Designing a nanobody against a Pseudomonas DUF1652 protein

The target is a DUF1652 domain-containing protein from Pseudomonas.

Target sequence: MYSKPDIQRILETAFLPSKCECVVSGNDSFSVKLINPASGDIELYVAAISWSELSTSRSIAKLVLSLKEQRDLMGKMELSMKRLG

Starting nanobody, numbered sequentially along the chain: QVQLVESGGGPVEAGGSLRLSCAASGRTLGLFALAWFRQAPGKEREFLSVLTRSGRFSSIADSVKGRFTMSRDPAKITVYLQMNGLKPEDTAVYYCAALLLPASTDYRSESSYADWGQGTQVTVSS

This is the structural model for those sequences.
């Protein structure tokens, strides 16, 4: 069982060199913001993530992998749209 | 999965301006971009503008280029449509739509969008 501060610390270190800001949005949820440290651009923002969904190390790892995948897909899709558009 | 709420519509005189807002909430994992469409009575939905969450890609339809501008608030998942020089032919219901990953590159097609708001009415009087 991970505490909310422990989960926050894990998430904030999982995305280096990108900055990860975790913001509590209520008793049961938080948001994650991934920021490019050189440009300050927001690479990804996800709201309303439930703390109860992160009860195990496996569920935390699954979230980290999902966020990394979404960030990568966003970059790829933006490049594709620029080339086509 | 993503809830979208538009606001800011209403009656306006020709030549006037309005600023529409679209706030996204709910499960926003996978949200790639937000777009504006409109639908005039008896017509199909028309693509107006798209803006990615990062702000790095945008597009605006030629029919409103120079009059409409899309922007975002990066602190929230909120986008805006600034509409200047409004004409009676701009009368329509304006919709916000969410493009989710894995995304279609066909961002002008309404079929590419997974979630839609309820719409906000804009009525431009001559």
């Amino acid at each position: 069982m991970y505490s909310k501060p422990d989960i926050q610390r894990i998430l904030e270190t999982a995305f280096l060199p990108s900055k990860c800001e975790c913001v509590v949005s209520g008793n049961d949820s938080f948001s994650v913001k991934l920021i490019n440290p050189a440009s300050g651009d927001i690479e990804l923002y996800v709201a309303a993530i439930s703390w109860s969904e992160l009860s195990t190390s496996r569920s935390i790892a699954k979230l980290v992998l999902s966020l990394k995948e979404q960030r990568d897909l966003m970059g790829k899709m933006e490049l594709s749209m620029k080339r086509l558009g | 999965q993503v809830q979208l709420v538009e606001s800011g519509g209403g009656p306006v005189e020709a030549g006037g301006s309005l600023r529409l807002s679209c706030a996204a909430s709910g499960r926003t994992l996978g949200l790639f971009a937000l777009a504006w469409f409109r639908q005039a009575p008896g017509k199909e939905r028309e693509f107006l503008s798209v803006l990615t969450r990062s702000g790095r890609f945008s597009s605006i339809a030629d029919s409103v280029k120079g009059r409409f501008t899309m922007s975002r608030d990066p602190a929230k998942i909120t986008v805006y449509l600034q509409m200047n020089g409004l004409k009676p032919e701009d009368t329509a219901v304006y919709y916000c739509a969410a493009l989710l990953l894995p995304a279609s590159t066909d961002y002008r097609s309404e079929s590419s969008y997974a979630d839609w708001g309820q719409g906000t009415q804009v009525t431009v009087s001559s």

All structures here are computed, and every statement about binding comes from a prediction rather than a measurement.

With the starting design as the reference, T28V is predicted to be harmless. Thr28 in CDR1 hydrogen-bonds to the backbone of Ala47 on a target strand. Valine has a similar shape but no hydroxyl, so it packs against Ala47 instead. Elsewhere, the binder's Arg56 and Ile77 gain contacts while its Leu101 loses some. The exchange comes out even, and threonine stays.

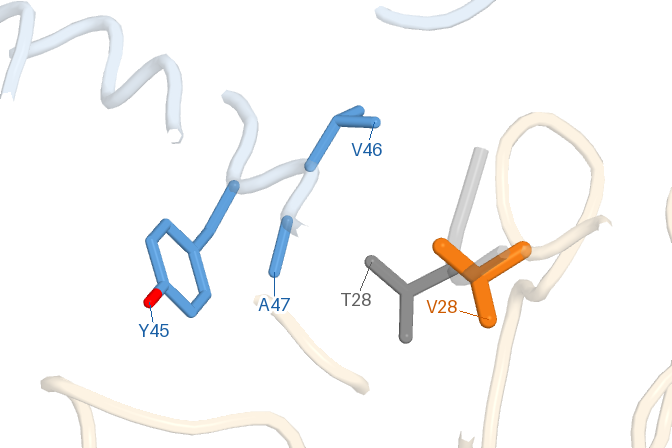
T28V beside target Tyr45, Val46 and Ala47, with the old side chain in gray, the new one in orange and the target's residues in blue. Each close-up shows one of several predicted models, with close polar atoms joined by dashes; the text follows the consensus of the predictions, so the two can differ.

T105S leaves the modelled interaction about as strong as before. Thr105 in CDR3 rests on target Leu84, whereas serine, a methyl group smaller, lies against target Ser80. One small contact apparently substitutes for another, and the edit is not kept.

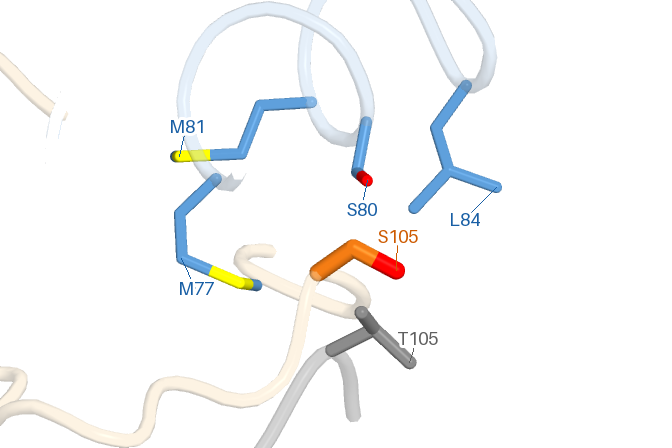
T105S with target Met77, Ser80, Met81 and Leu84.

R56H makes no real difference to predicted binding. Arg56 in CDR2 packs against target Glu78 and forms a salt bridge with it, while its backbone hydrogen-bonds to target Lys82. The shorter, mostly neutral histidine gives all this up and touches target Asp41. The salt bridge seems less important than it looks, though the reference keeps it.

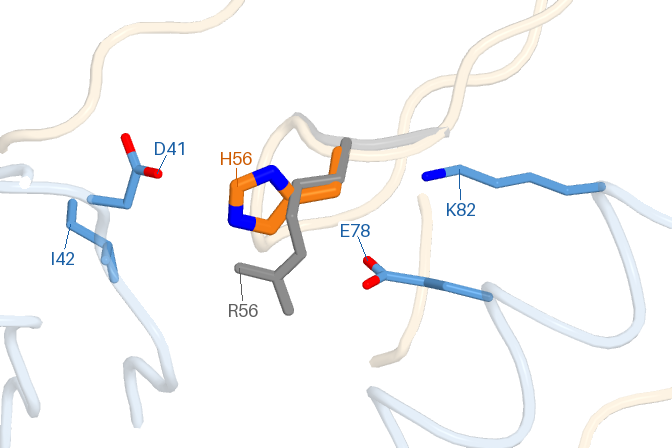
R56H among target Asp41, Ile42, Glu78 and Lys82.

The S104T mutant is expected to bind much as the reference does. Either side chain at this CDR3 position only grazes target Met77 and Met81, so the extra methyl has little to work with. Ser104 remains.

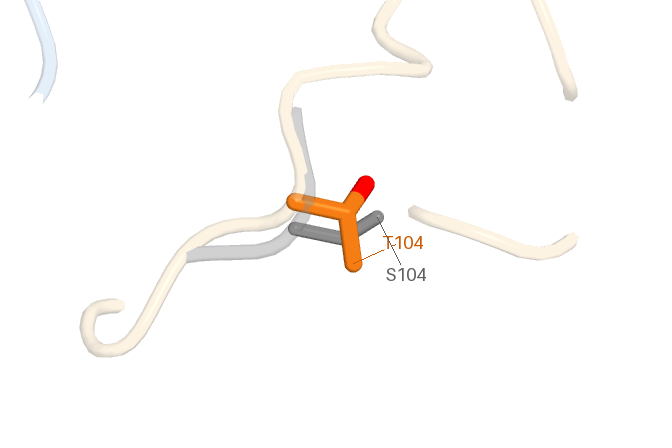
S104T, with no target residue close enough to be drawn.

T52S is also predicted to be harmless. Thr52 in CDR2 packs against target Glu78 and hydrogen-bonds to it, and serine does both. The hydroxyl they share is a good partner for a carboxylate, and the methyl appears dispensable. The reference is unchanged.

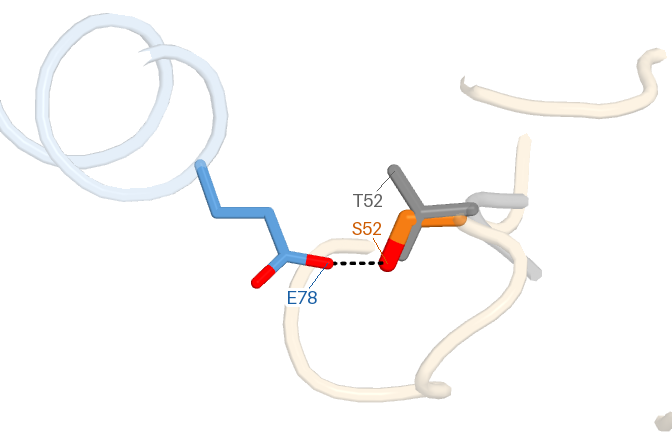
T52S next to target Glu78.

At the same position, T52R is predicted to weaken binding and is dropped. Arginine might seem a natural match for target Glu78, but the mutant cannot be placed on the target with confidence, so its contacts are unknown. Since threonine and serine both fit, I suspect there is room here only for a short side chain.

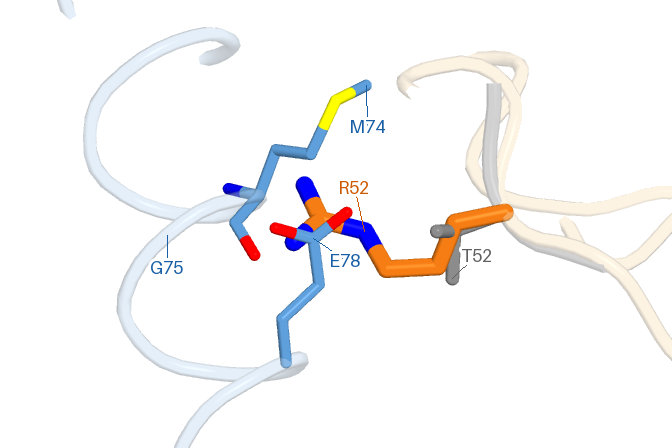
T52R laid onto the earlier design's pose, with target Met74, Gly75 and Glu78.

R53V is expected to be a stronger binder and becomes the reference. Arg53 in CDR2 hydrogen-bonds to the backbone of target Tyr45 and lies against that residue and Met74, whereas valine hardly reaches either. The gains are elsewhere: the backbone of framework Lys76 now bonds to Tyr45, binder Arg56 bonds to the backbone of target Ile42, and binder Phe57 packs against Glu78. Although binder Leu101 slips off Met74, removing the long arginine may let the surrounding residues settle more comfortably.

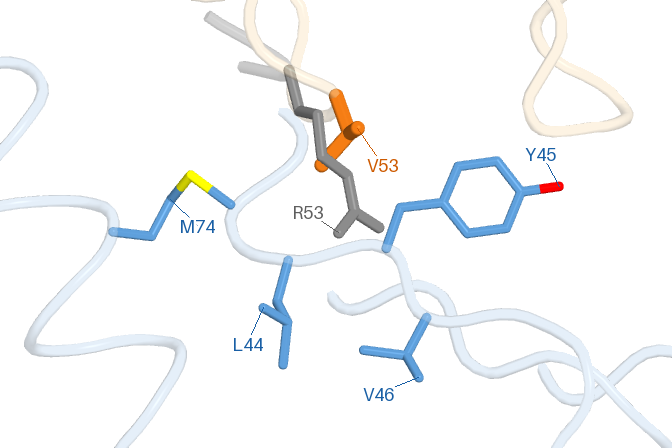
R53V near target Leu44, Tyr45, Val46 and Met74.

The double mutant L31I+S104G is a poorer predicted binder and is set aside. In CDR1, isoleucine brushes target Met74 as lightly as Leu31 does. In CDR3, glycine stays marginally near target Met77 but no longer reaches Met81, and binder Phe57 loses its packing against target Glu78. Branching near the backbone or added flexibility could disturb either loop, but the two edits cannot be separated.

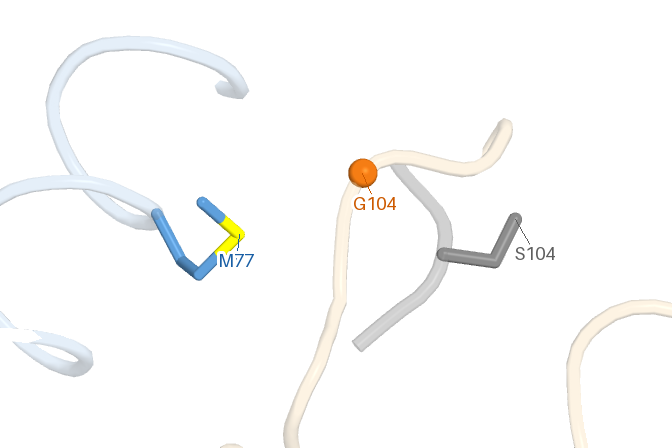
The S104G edit of the double mutant, with target Met77.

With S54T the modelled interaction gets stronger. Ser54 in CDR2 offers only a hydrogen bond to target Glu78. Threonine keeps it and also packs against target Ile42, Glu43 and Met74, while the backbone of binder Arg56 regains its bond to target Lys82. The added methyl probably fills space between the target's strand and helix at no cost to the polar contact. This mutant, carrying Val53 and Thr54, is the new reference.

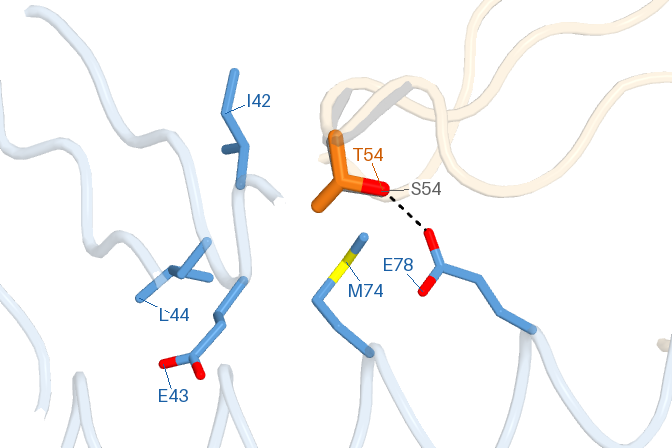
S54T among target Ile42, Glu43, Leu44, Met74 and Glu78.

D106N has no appreciable effect on predicted binding. It removes a negative charge from CDR3, but neither aspartate nor asparagine makes a lasting contact with the target. Asp106 stays.

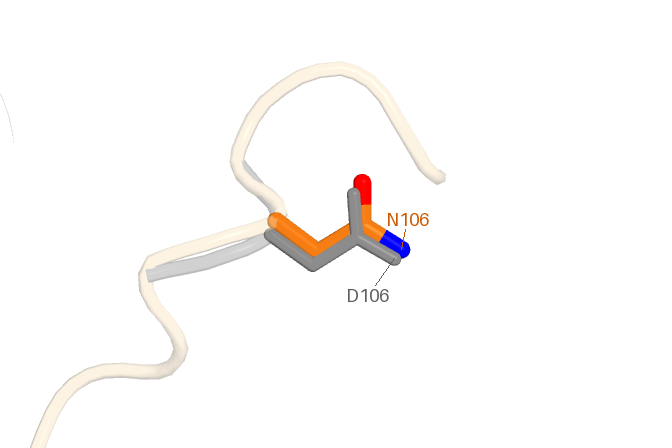
D106N, with no target residue near enough to show.

P102V is predicted to be harmful. Pro102 in CDR3 only skims target Leu73, and valine packs against it properly, which looks like a gain. However, binder Thr105 shifts from target Leu84 to Met81, and the backbone bond from binder Arg56 to target Lys82 disappears. The proline ring may hold the loop in a shape worth more than the new hydrophobic contact. Proline is retained.

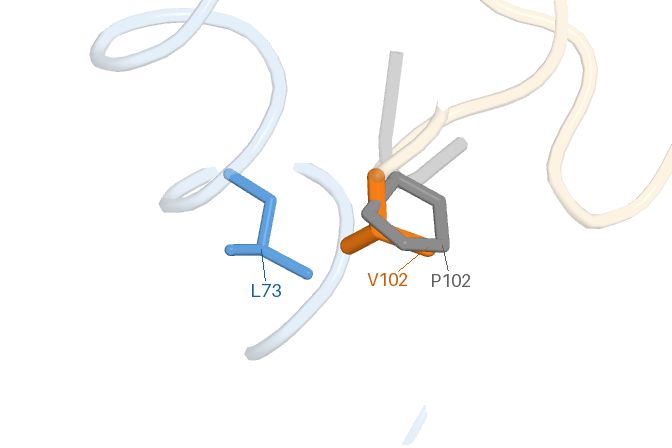
P102V beside target Leu73.

R108N is neither a better nor a poorer predicted binder. This CDR3 position has no persistent target contact with either side chain, which may be why losing the positive charge goes unnoticed. The edit is not carried forward.

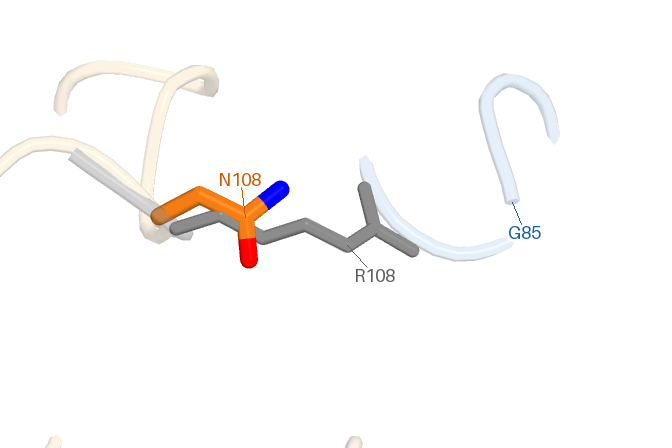
R108N with target Gly85.

R56G is predicted to be harmless, despite removing a whole side chain. The salt bridge and packing against target Glu78 go, while the backbone bond to target Lys82 survives. Nearby, binder Thr54 trades target Glu43 for Leu44, and binder Phe57 comes away from Glu78. As with histidine, the result suggests that the salt bridge adds little, perhaps because water competes for the charges. Arg56 stays in the reference.

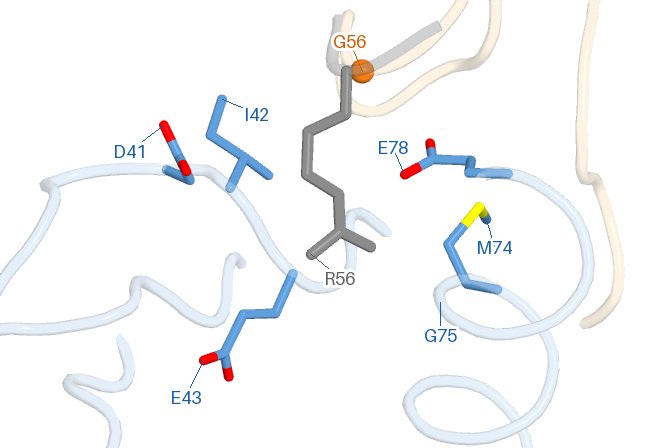
R56G with target Asp41, Ile42, Glu43, Met74, Gly75 and Glu78.

F32W is expected to be a much weaker binder and is discarded. Phe32 in CDR1 sits against Met74, Met77, Glu78 and Met81 on the target helix, a methionine-rich surface well suited to an aromatic ring. Tryptophan touches the same residues, but binder Thr52 loses both its hydrogen bond and its packing with Glu78, and binder Arg56 loses its backbone bond to target Lys82. New contacts from Arg56 and Thr105 of the binder do not make up for this. The larger ring probably wedges CDR2 out of position.

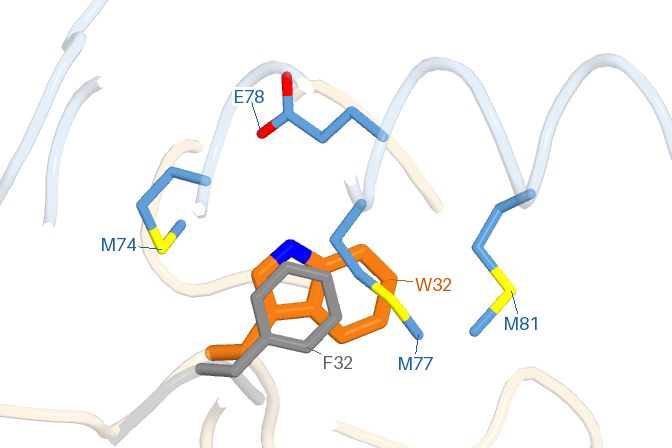
F32W against target Met74, Met77, Glu78 and Met81.

V53T+F57W is predicted to strengthen binding and takes over as the reference. Thr53, like valine, makes only glancing contact with target Tyr45 and Met74. Trp57, also in CDR2, covers the same target residues as phenylalanine: Glu78, Met81 and Lys82. Binder Thr105 adds packing against Met81, while binder Arg56 loses its backbone bond to Lys82. A broader ring could cover the methionine and the aliphatic parts of the charged residues more fully, but the contacts do not settle this, and neither edit is tested alone.

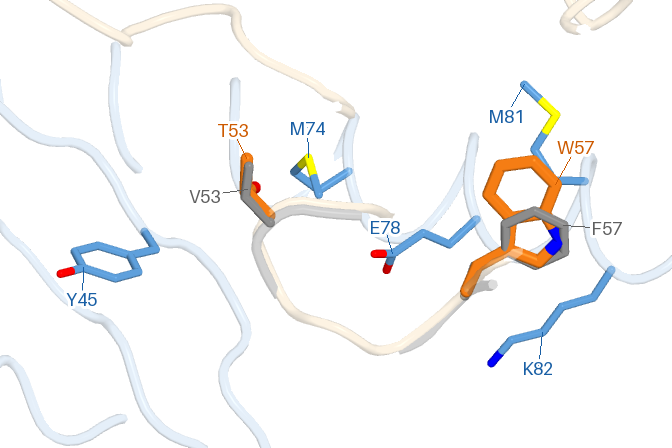
V53T+F57W with target Tyr45, Met74, Glu78, Met81 and Lys82.

The modelled interaction gets weaker with T28P, so threonine stays. In the current reference, Thr28 bonds to the backbone of target Ala47 through both its side chain and its own backbone. Proline has neither a hydroxyl nor an amide hydrogen and merely packs there, and binder Thr54 also loses touch with target Glu43. Since valine was tolerated earlier, proline's effect on the backbone is a likelier cause than the missing hydroxyl.

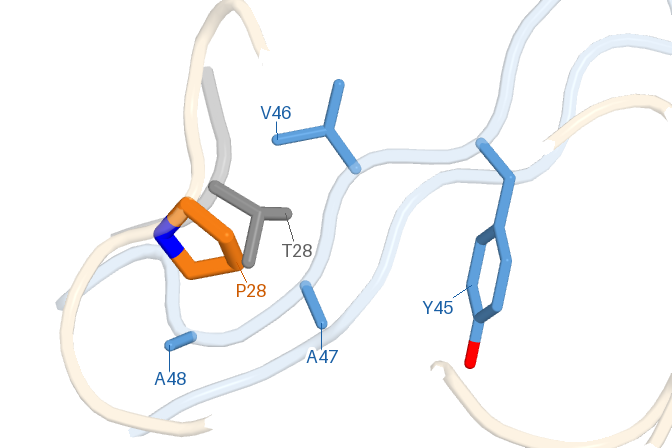
T28P alongside target Tyr45, Val46, Ala47 and Ala48.

T28F+G30T is predicted to weaken binding and is not kept. Phe28 gives up the bonds to target Ala47 and scarcely touches Val46. The backbone of Gly30 hydrogen-bonds to target Gln70, but threonine only brushes that residue, and binder Leu29 loses its packing against it too. The added bulk seems to loosen this stretch of CDR1, though either edit or both could be responsible.

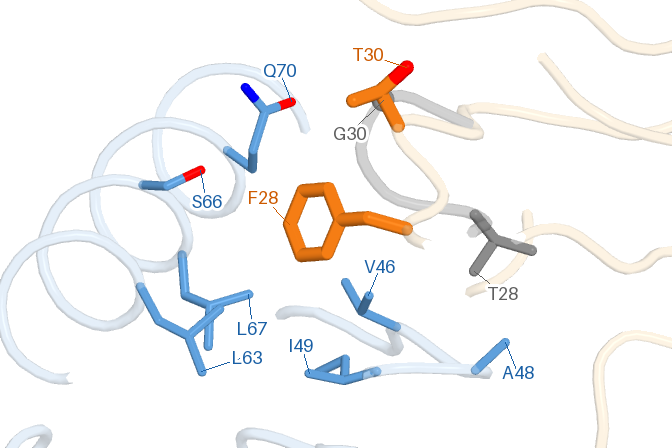
T28F+G30T, with the old binder laid onto the new pose, near target Val46, Ala48, Ile49, Leu63, Ser66, Leu67 and Gln70.

T105V leaves predicted binding essentially unchanged. Valine packs against target Met81 and Leu84 just as threonine does, so the hydroxyl seems unnecessary on this hydrophobic patch. The backbone-to-backbone bond between binder Thr28 and target Ala47 drops out without evident cost. The reference keeps Thr105.

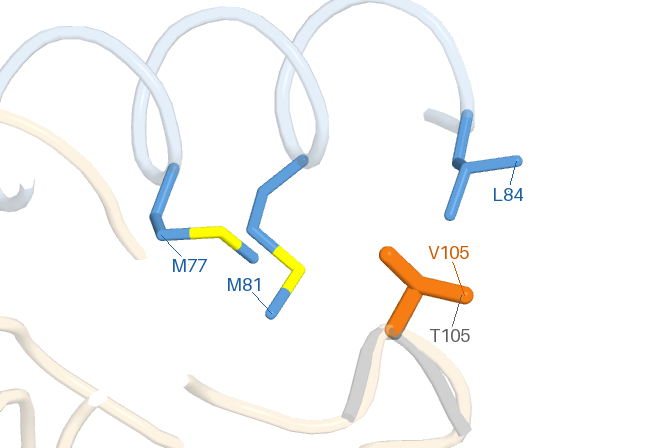
T105V with target Met77, Met81 and Leu84.

The best design overall is R53T+S54T+F57W, with all its edits in CDR2. It is expected to be a far stronger binder than the starting nanobody, and its interface is modelled with confidence.

Final sequence: QVQLVESGGGPVEAGGSLRLSCAASGRTLGLFALAWFRQAPGKEREFLSVLTTTGRWSSIADSVKGRFTMSRDPAKITVYLQMNGLKPEDTAVYYCAALLLPASTDYRSESSYADWGQGTQVTVSS

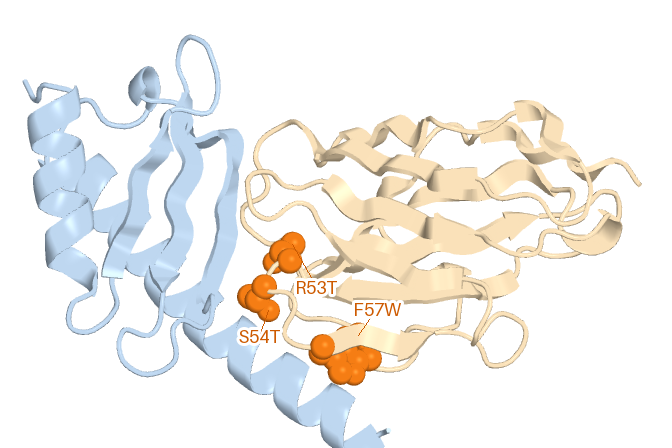
The final complex, with the target in pale blue, the binder in pale orange and the side chains that differ from the start as orange spheres.

The predictions favor a binder that covers the target's helical face from Gln70 to Leu84 with hydrophobic side chains. Binder Phe32 lies across the methionines, supported by Leu101 and Tyr107, which are not varied here. An aromatic residue at binder position 57 covers Glu78, Met81 and Lys82, with tryptophan in the best design. Target Glu78 is best served by short hydroxyl-bearing residues: threonine or serine at binder position 52, and threonine at 54, where it adds packing. At binder position 53, a compact valine or threonine is favored over arginine.

Along the target strand, the models retain hydrogen bonds from binder Thr28 to Ala47 and from the framework backbone to Tyr45, with binder Leu29 and Gly30 engaging the helix at Gln70. Binder positions 56, 105, 106 and 108 tolerate the substitutions tried but gain nothing from them. The predictions argue against tryptophan at binder position 32, arginine at 52, proline at 28, valine in place of Pro102, and the pairs T28F+G30T and L31I+S104G. On this surface, added bulk seems to pay only where it leaves the neighboring contacts in place.